# A nanobody against a DUF3060 protein

A tyrosine on one strand of the target, the DUF3060 domain-containing protein from Profundicola chukchiensis, met two loops of the starting nanobody at once. Around it lay valines, polar side chains and a lysine-bearing loop. Every structure and binding outcome described here was predicted by computer, and none was measured.

Target sequence: MKKLLLSVSLVGLGVMGFAQDEMKKVEKETVEVVAQPDGSIVIEGDNKEESVSLNGEKLIVKGNNIVVHGAGDASEVIVEGDGCQVVVDSSEKIDIQGSKSYVYYRKGEPETKVSDGSAVQKIDS

Starting nanobody: QVQLVESGGGLVQPGRSLRLSCAASGYDFDLYRTAWYRQAPGKQRELVASILDDEHINYADSVKGRFTISRDNGKNTVYLQMNSLKPEDTAVYYCNVPVLDYWGQGTQVTVSS

Structure prediction before any mutation:
Amino acid sequence: MKKLLLSVSLVGLGVMGFAQDEMKKVEKETVEVVAQPDGSIVIEGDNKEESVSLNGEKLIVKGNNIVVHGAGDASEVIVEGDGCQVVVDSSEKIDIQGSKSYVYYRKGEPETKVSDGSAVQKIDS
Amino acid sequence: QVQLVESGGGLVQPGRSLRLSCAASGYDFDLYRTAWYRQAPGKQRELVASILDDEHINYADSVKGRFTISRDNGKNTVYLQMNSLKPEDTAVYYCNVPVLDYWGQGTQVTVSS
Repeated sequence: MKKLLLSVSLVGLGVMGFAQDEMKKVEKETVEVVAQPDGSIVIEGDNKEESVSLNGEKLIVKGNNIVVHGAGDASEVIVEGDGCQVVVDSSEKIDIQGSKSYVYYRKGEPETKVSDGSAVQKIDS
Repeated sequence: QVQLVESGGGLVQPGRSLRLSCAASGYDFDLYRTAWYRQAPGKQRELVASILDDEHINYADSVKGRFTISRDNGKNTVYLQMNSLKPEDTAVYYCNVPVLDYWGQGTQVTVSS
């Protein structure tokens, strides 16, 4: 059974916002996974599942009930919303500001700041 | 090893109910959001519902008001109560742990007169 993946490239058409997307060309092609000028990746909205590739970026999760499949290594993971679950291979820093949100990492020893009711967990593979 | 075992599928007439169960083992069940997905013939797999706890539940628009997801952490089981079933609900239903990408084998639900 195949995993459902919604992958967004940092420099793909999604970032350019050119969704054929009719009207406000640039903005119509913007997806909720947006690369920032500093290389940060921002995931917004609620009740969604996203896949991202990480090569040293800051990953910012804004919104509730979001699942993020992070392949690779982050410099920082920031979770602002509630009920989120985020997995990465590693991160240097993890900051969970929401409630009932969890960040899972596979390697390394991140510096963590975790609100009550949330947690960071190392997982195997 | 992780196992997710779905049960409760079957053939029912429109307007009837079914209750699906997903029995989980091999990981720390309480820490993870569990989801039900479904896939009808010729269609892409779609989210039906997911639950972390009773305050963090998500439903697809097509099932809101008819389906209820719940979990019993004492039994490591997630349930999907499916009421007012329609022919459009016909699909293989899969249990899934999204963040870990674990999937069950699926259970067939067929709604037909």

Residues are numbered sequentially along each chain, without an antibody numbering scheme. That tyrosine, target Tyr104, contacted binder Leu31 and Tyr32 in CDR1 and Val99 in CDR3. Binder Arg33 hydrogen-bonded to target Asn65, Gly83 and Gln85, while Asp53 in CDR2 formed a salt bridge with target Lys100. Each candidate was compared with the baseline, the best design up to that point.

## 1. His56Thr/Val99Leu

His56Thr/Val99Leu against the baseline gave a large predicted binding advantage to the baseline. Binder His56 had rested against target Asn65, Asp82, Gly83 and Lys100, and binder Val99 against target Gln85 and Tyr104. Threonine may have covered those loops poorly, but the candidate could not be placed reliably.

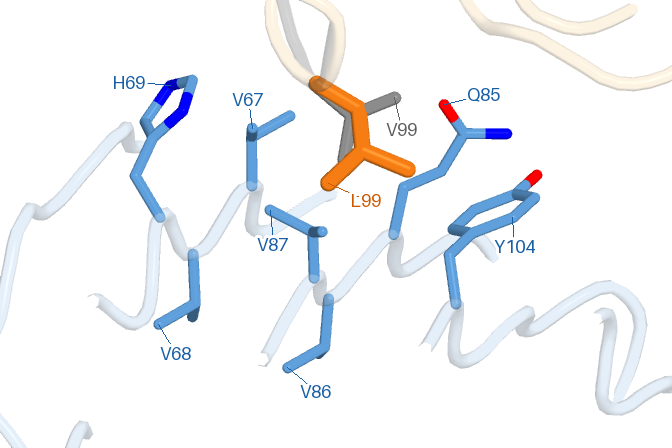
Val99Leu laid onto the earlier pose, old side chain gray and new orange, with target residues including Gln85 and Tyr104 in blue. Throughout, dashed lines are the polar contacts of just the one model drawn; the text follows the consensus of the predictions, so the two can differ.

## 2. Arg33Ser/Asp53Ala/His56Glu/Pro98Ala

The outcome of Arg33Ser/Asp53Ala/His56Glu/Pro98Ala was a large loss of predicted binding. No dependable pose emerged. Serine lacked arginine's reach, alanine could not keep the salt bridge to target Lys100, and glutamate may have repelled target Asp82.

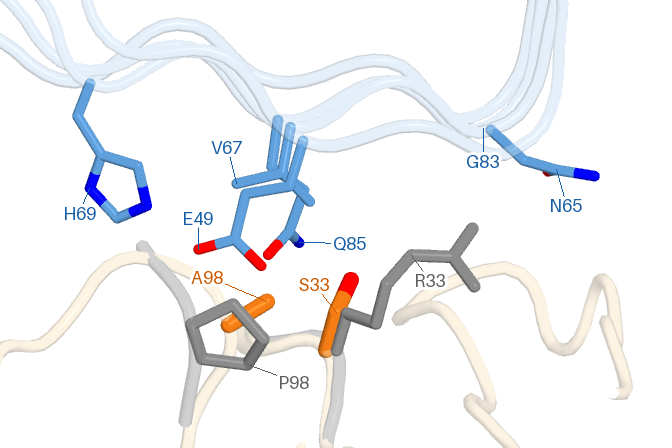
Arg33Ser and Pro98Ala laid onto the earlier pose, with target Asn65, Val67, His69 and Gln85.

## 3. Leu31Met/Thr34Met

With Leu31Met/Thr34Met in place, the baseline was predicted to be outperformed as a binder. Met31 kept leucine's backbone hydrogen bonds to target Gln85 and Tyr104 and added packing against Tyr102 and Gln121, perhaps through its longer, flexible side chain. The pose shifted, and binder Val99 gained target Val67 and Val86. Binder Met34 made no lasting target contact, though an indirect contribution remained possible. Both replacements were carried forward.

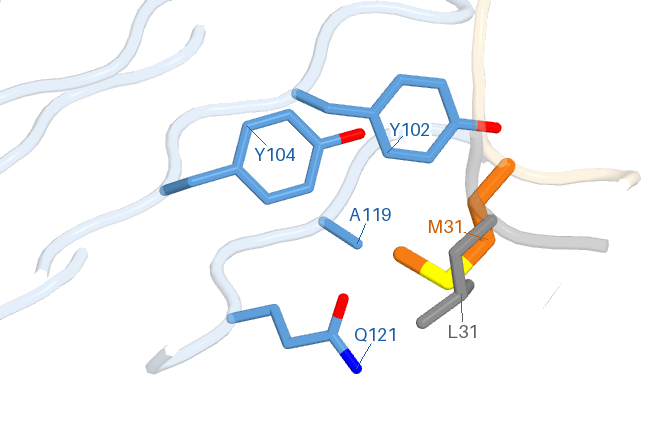
Leu31Met with target Tyr102, Tyr104, Ala119 and Gln121.

## 4. Met31Lys/Tyr32Phe

On making Met31Lys/Tyr32Phe, predicted binding went down sharply. Both positions lost target Gln121: Lys31 gave up methionine's packing, and Phe32 lacked the hydroxyl for the hydrogen bond that Tyr32 made in the baseline. Contacts with the target's tyrosines survived.

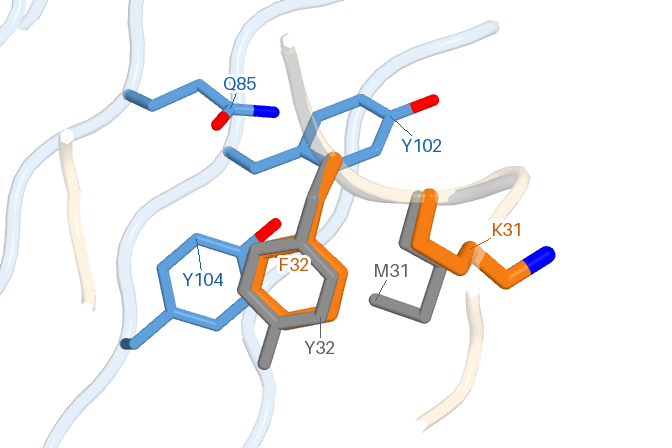
Met31Lys/Tyr32Phe, the old binder laid onto the new pose, with target Gln85, Tyr102 and Tyr104.

## 5. Met31Glu/Tyr32Phe

The Met31Glu/Tyr32Phe candidate was compared with the baseline, and its predicted binding was judged worse. The same contacts with target Gln121 disappeared. Since opposite charges at binder position 31 both fell short, lost packing or the shared Tyr32Phe seemed a likelier cause than the sign of the charge.

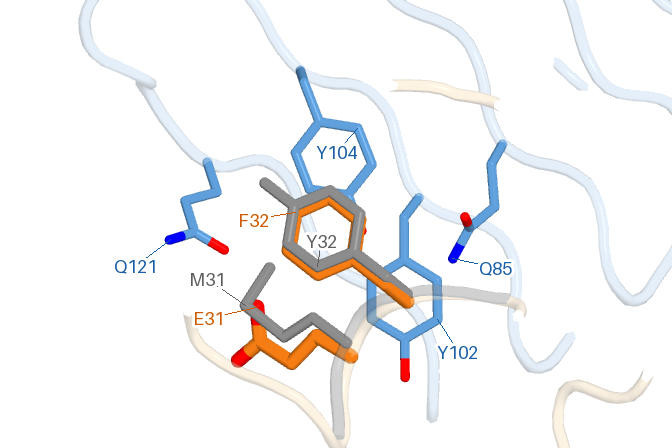
Met31Glu/Tyr32Phe, the old binder laid onto the new pose, with target Tyr102, Tyr104 and Gln121.

## 6. Arg33Met/Pro98Asp/Leu100Met/Asp101Ser

Arg33Met/Pro98Asp/Leu100Met/Asp101Ser counted as a heavy loser in predicted binding. Its placement was uncertain. Methionine could not reproduce arginine's side-chain hydrogen bonds, and aspartate put a charge where proline had lain against hydrophobic target Val67. Binder Leu100 and Asp101 had only grazed the target.

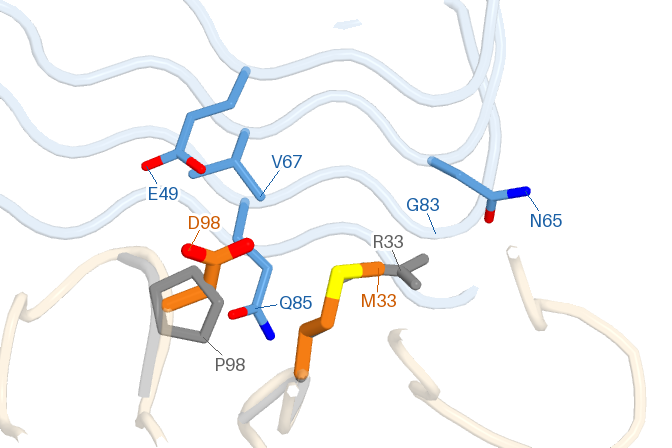
Arg33Met and Pro98Asp laid onto the earlier pose, with target Glu49, Asn65 and Val67.

## 7. Asp28Tyr/Tyr32Lys

Between Asp28Tyr/Tyr32Lys and the baseline, predicted binding strongly favored the baseline. Binder Asp28 had been peripheral, whereas Tyr32 had engaged target Tyr104 and Gln121. Losing that ring was a plausible cause, although no trustworthy pose was available to support it.

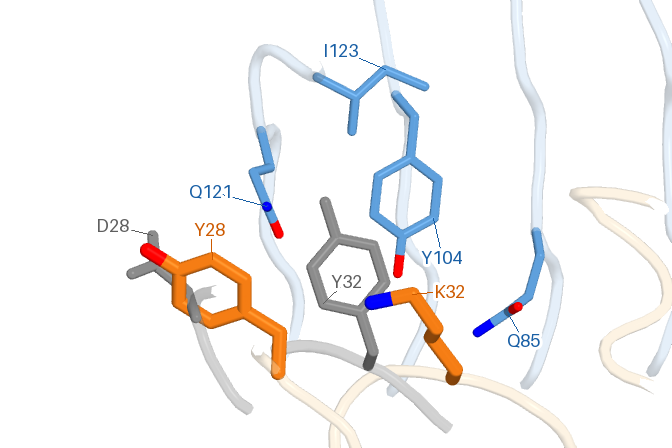
Tyr32Lys and Asp28Tyr with target Tyr104, Gln121 and Ile123.

## 8. Arg33Leu/Val99His

Arg33Leu/Val99His resulted in a large loss of modelled binding. The candidate found no convincing pose. Binder Val99 had nestled among target Val67, Gln85, Val86, Val87 and Tyr104, a largely hydrophobic patch that may have suited polar histidine poorly. Leucine also removed the hydrogen-bonding group of binder Arg33.

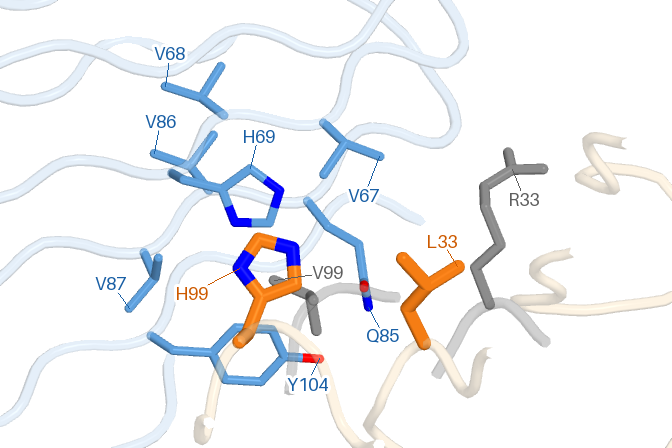
Val99His and Arg33Leu with target Val67, Gln85, Val87 and Tyr104.

## 9. Val99Leu/Asp101Tyr

With Val99Leu/Asp101Tyr, the baseline was roughly matched in predicted binding. Leu99 kept valine's partners and added a backbone hydrogen bond to target His69. Tyr101 packed against and hydrogen-bonded to that histidine, which aspartate had only brushed. In the shifted pose, however, binder Met31 lost target Gln121, possibly offsetting these gains. Neither replacement was kept.

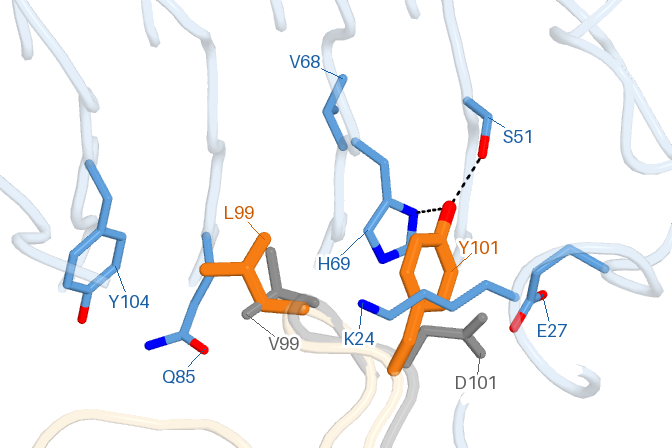
Val99Leu/Asp101Tyr, the old binder laid onto the new pose, with target His69, Gln85 and Tyr104.

## 10. Tyr32Phe/Asp101Asn

Under Tyr32Phe/Asp101Asn, computed binding went down. Asn101, like aspartate, scarcely reached target His69. Phe32 still lay against target Tyr104 but lost the hydrogen bond to Gln121, suggesting that the tyrosine hydroxyl was useful in this baseline.

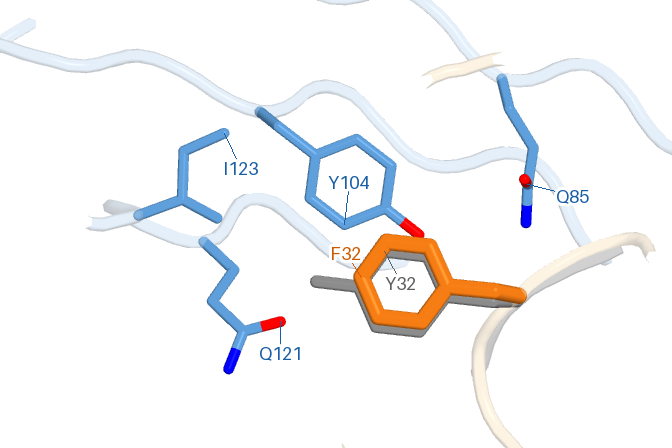
Tyr32Phe with target Gln85, Tyr104, Gln121 and Ile123.

## 11. Asn58Thr/Val99Met

Set against the baseline, Asn58Thr/Val99Met was judged better in predicted binding. Thr58 traded packing against target Asn47 for a hydrogen bond to Asn65. Met99 kept target Gln85, Val86, Val87 and Tyr104 but left Val67; its flexible, nonpolar chain plausibly suited that patch.

As the pose shifted, binder Arg33 moved its packing from target Asn65 to Val67, binder Glu55 formed a salt bridge with target Lys100, and binder Leu100 reached target Ile123. Binder Pro98 lost its hold on target Val67 and His69. The gain may have reflected this whole rearrangement, and both replacements entered the baseline.

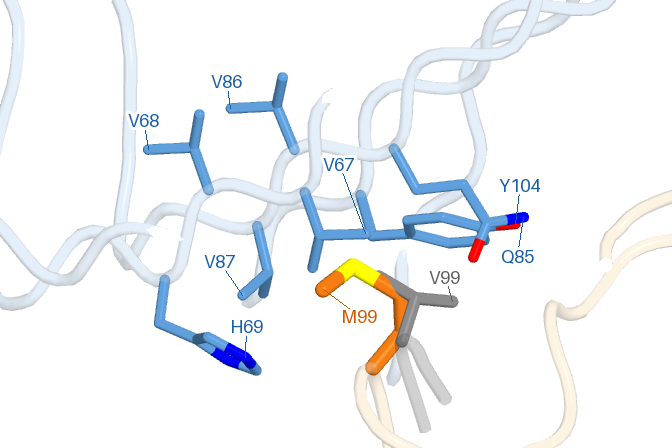
Val99Met with target Val67, Gln85, Val86, Val87 and Tyr104.

## 12. Arg33Leu/Pro98Phe

Arg33Leu/Pro98Phe lost by a wide margin in predicted binding. Leu33 contacted only target Gln85, giving up arginine's hydrogen bonds to Asn65 and Gly83 and its packing against Val67. Binder Glu55 and His56 also lost contacts. Phe98 remained as marginal as proline, so its bulk apparently offered no compensation.

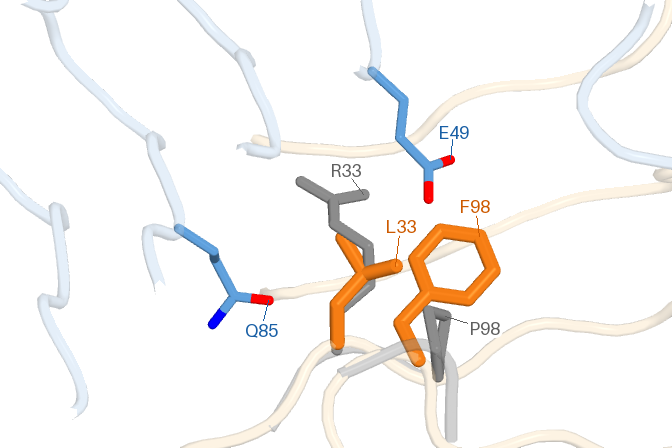
Arg33Leu/Pro98Phe, the old binder laid onto the new pose, with target Glu49 and Gln85.

## 13. Met31Asn/His56Arg/Thr58Asn/Met99Val

Met31Asn/His56Arg/Thr58Asn/Met99Val left the baseline with a large advantage in predicted binding. Arg56 abandoned histidine's contacts with target Asn65, Asp82 and Gly83 and approached Lys100, where like charges probably repelled. Binder Glu55 lost its salt bridge to that lysine, and binder Asn31 lost target Gln121. The other two replacements undid candidate 11.

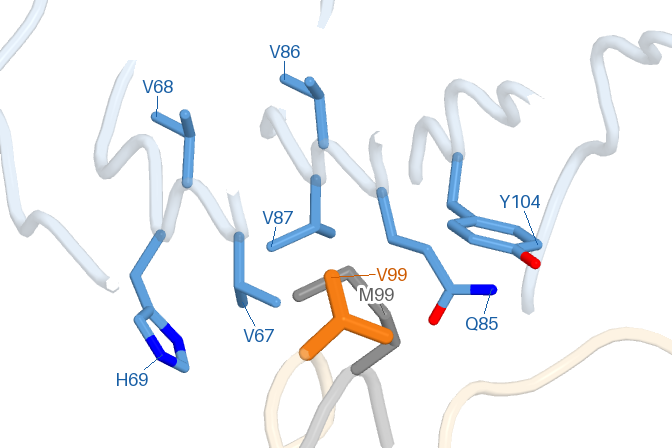
Met99Val with target Val67, Gln85, Val87 and Tyr104.

## 14. Glu55Val/Thr58Leu/Pro98Val/Asp101Gly

The outcome of Glu55Val/Thr58Leu/Pro98Val/Asp101Gly was a gain in predicted binding. Leu58 exchanged the hydrogen bond to target Asn65 for packing against Asn47 and Lys48, perhaps helped by its larger nonpolar surface. In the binder, Val55 gave up the salt bridge, Val98 only skimmed the target, and position 101 still made no steady contact.

Binder Arg33 now hydrogen-bonded to target Gln85 through its side chain instead of its backbone and lost target Gly83, while binder Met31 lost its bond to the same glutamine. These contacts did not readily explain the gain. All four replacements were carried forward.

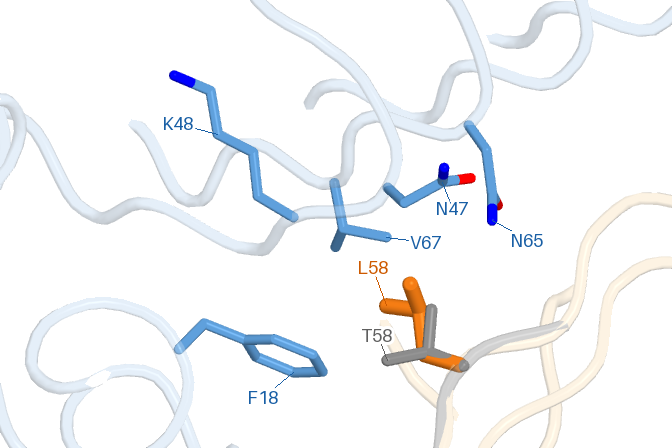
Thr58Leu, the old binder laid onto the new pose, with target Asn47, Lys48 and Asn65.

## 15. Asp28Phe/Met31Phe/His56Asn/Met99Val

After Asp28Phe/Met31Phe/His56Asn/Met99Val, the baseline remained by far the better predicted binder. Binder Val99 lost target Gln85 and Val86, and binder Asn56 lost target Asp82, suggesting that the smaller side chains covered the site less fully. Binder Phe31 traded target Gln121 for Ala119, while position 28 stayed unengaged.

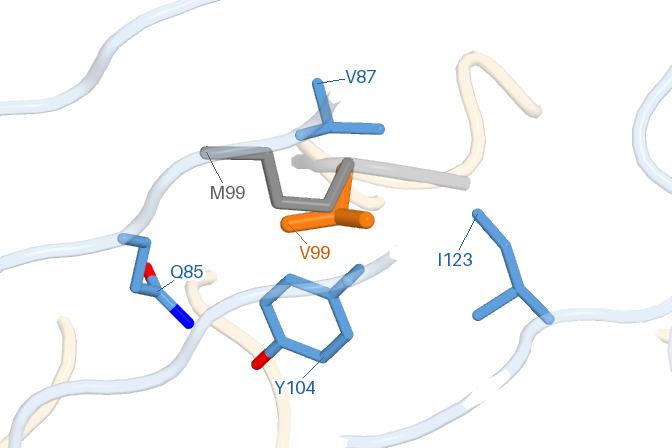
Met99Val, the old binder laid onto the new pose, with target Gln85, Val87 and Tyr104.

## 16. Arg33Gln/Leu52Pro/Leu58Arg/Val98Ile

With Arg33Gln/Leu52Pro/Leu58Arg/Val98Ile, predicted binding fell steeply. No reliable pose was found. Binder Leu52 had lain against target Gly83 and Tyr102, and proline may have distorted CDR2. Arg58 brought positive charge to a position beside target Lys48, and glutamine shortened the reach of binder position 33.

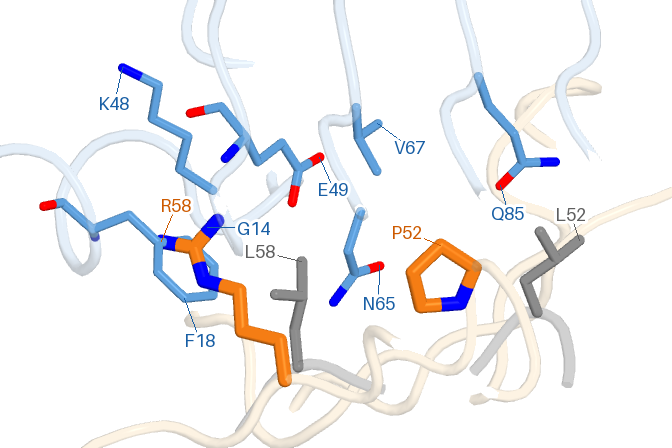
Leu58Arg and Leu52Pro laid onto the earlier pose, with target Lys48, Glu49 and Asn65.

## 17. Ile57Leu/Leu58Phe

The Ile57Leu/Leu58Phe candidate was weighed against the baseline, and its modelled binding was worse. Leu57 preserved a backbone hydrogen bond to target Asn65. Phe58 lost target Lys48 and hardly met Asn47, so a rigid ring may have fitted less well than leucine. Hydrogen bonds regained in CDR1 apparently did not compensate.

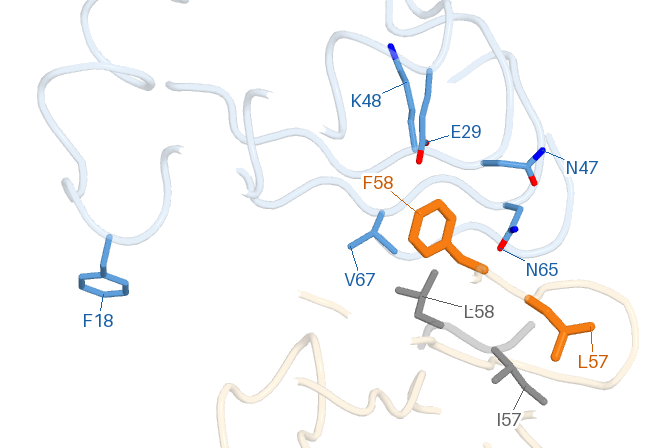
Leu58Phe and Ile57Leu with target Asn47, Lys48 and Asn65.

## 18. Leu58Thr/Leu100Ile

Leu58Thr/Leu100Ile ranked as a heavy loser in predicted binding. Ile100 kept leucine's contact with target Ile123, while Thr58 swapped packing against target Asn47 and Lys48 for the hydrogen bond to Asn65. This hinted that the packing mattered, but threonine had served in an earlier baseline, and the contacts did not explain so large a drop.

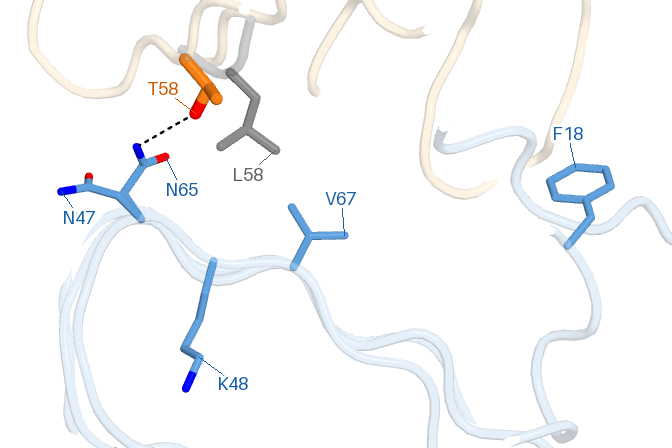
Leu58Thr with target Asn47, Lys48 and Asn65.

## The final design and what the target favored

Candidate 14 was the best overall, with a confidently modelled interface and far better predicted binding than the start. It carried Leu31Met/Thr34Met/Glu55Val/Asn58Leu/Pro98Val/Val99Met/Asp101Gly.

Final nanobody: QVQLVESGGGLVQPGRSLRLSCAASGYDFDMYRMAWYRQAPGKQRELVASILDDVHILYADSVKGRFTISRDNGKNTVYLQMNSLKPEDTAVYYCNVVMLGYWGQGTQVTVSS

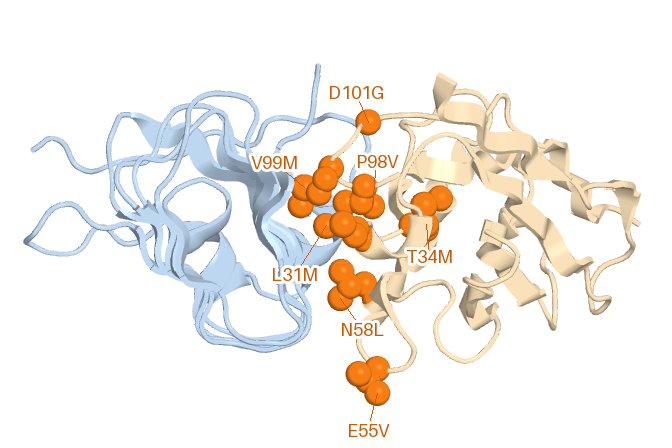
The final complex, target pale blue and binder pale orange, with side chains that differ from the start as orange spheres.

Because replacements always came in groups, preferences at single positions remained inferences. The predictions favored flexible, nonpolar side chains at three binder positions: Met31 against target Tyr102 and Gln121, Leu58 against target Asn47 and Lys48, and Met99 against target Gln85, Val86, Val87 and Tyr104. Binder Leu52 and Leu100 added further packing.

They also favored keeping the binder's long hydrogen-bond donor Arg33 for target Asn65 and Gln85, its aromatic Tyr32 for target Tyr104, its acidic Asp53 for target Lys100, and its compact His56 ring for target Asn65, Asp82 and Gly83. Every candidate that replaced one of these four lost predicted binding. The predictions likewise argued against charge at binder position 31, proline at 52, arginine or phenylalanine at 58, and histidine at 99.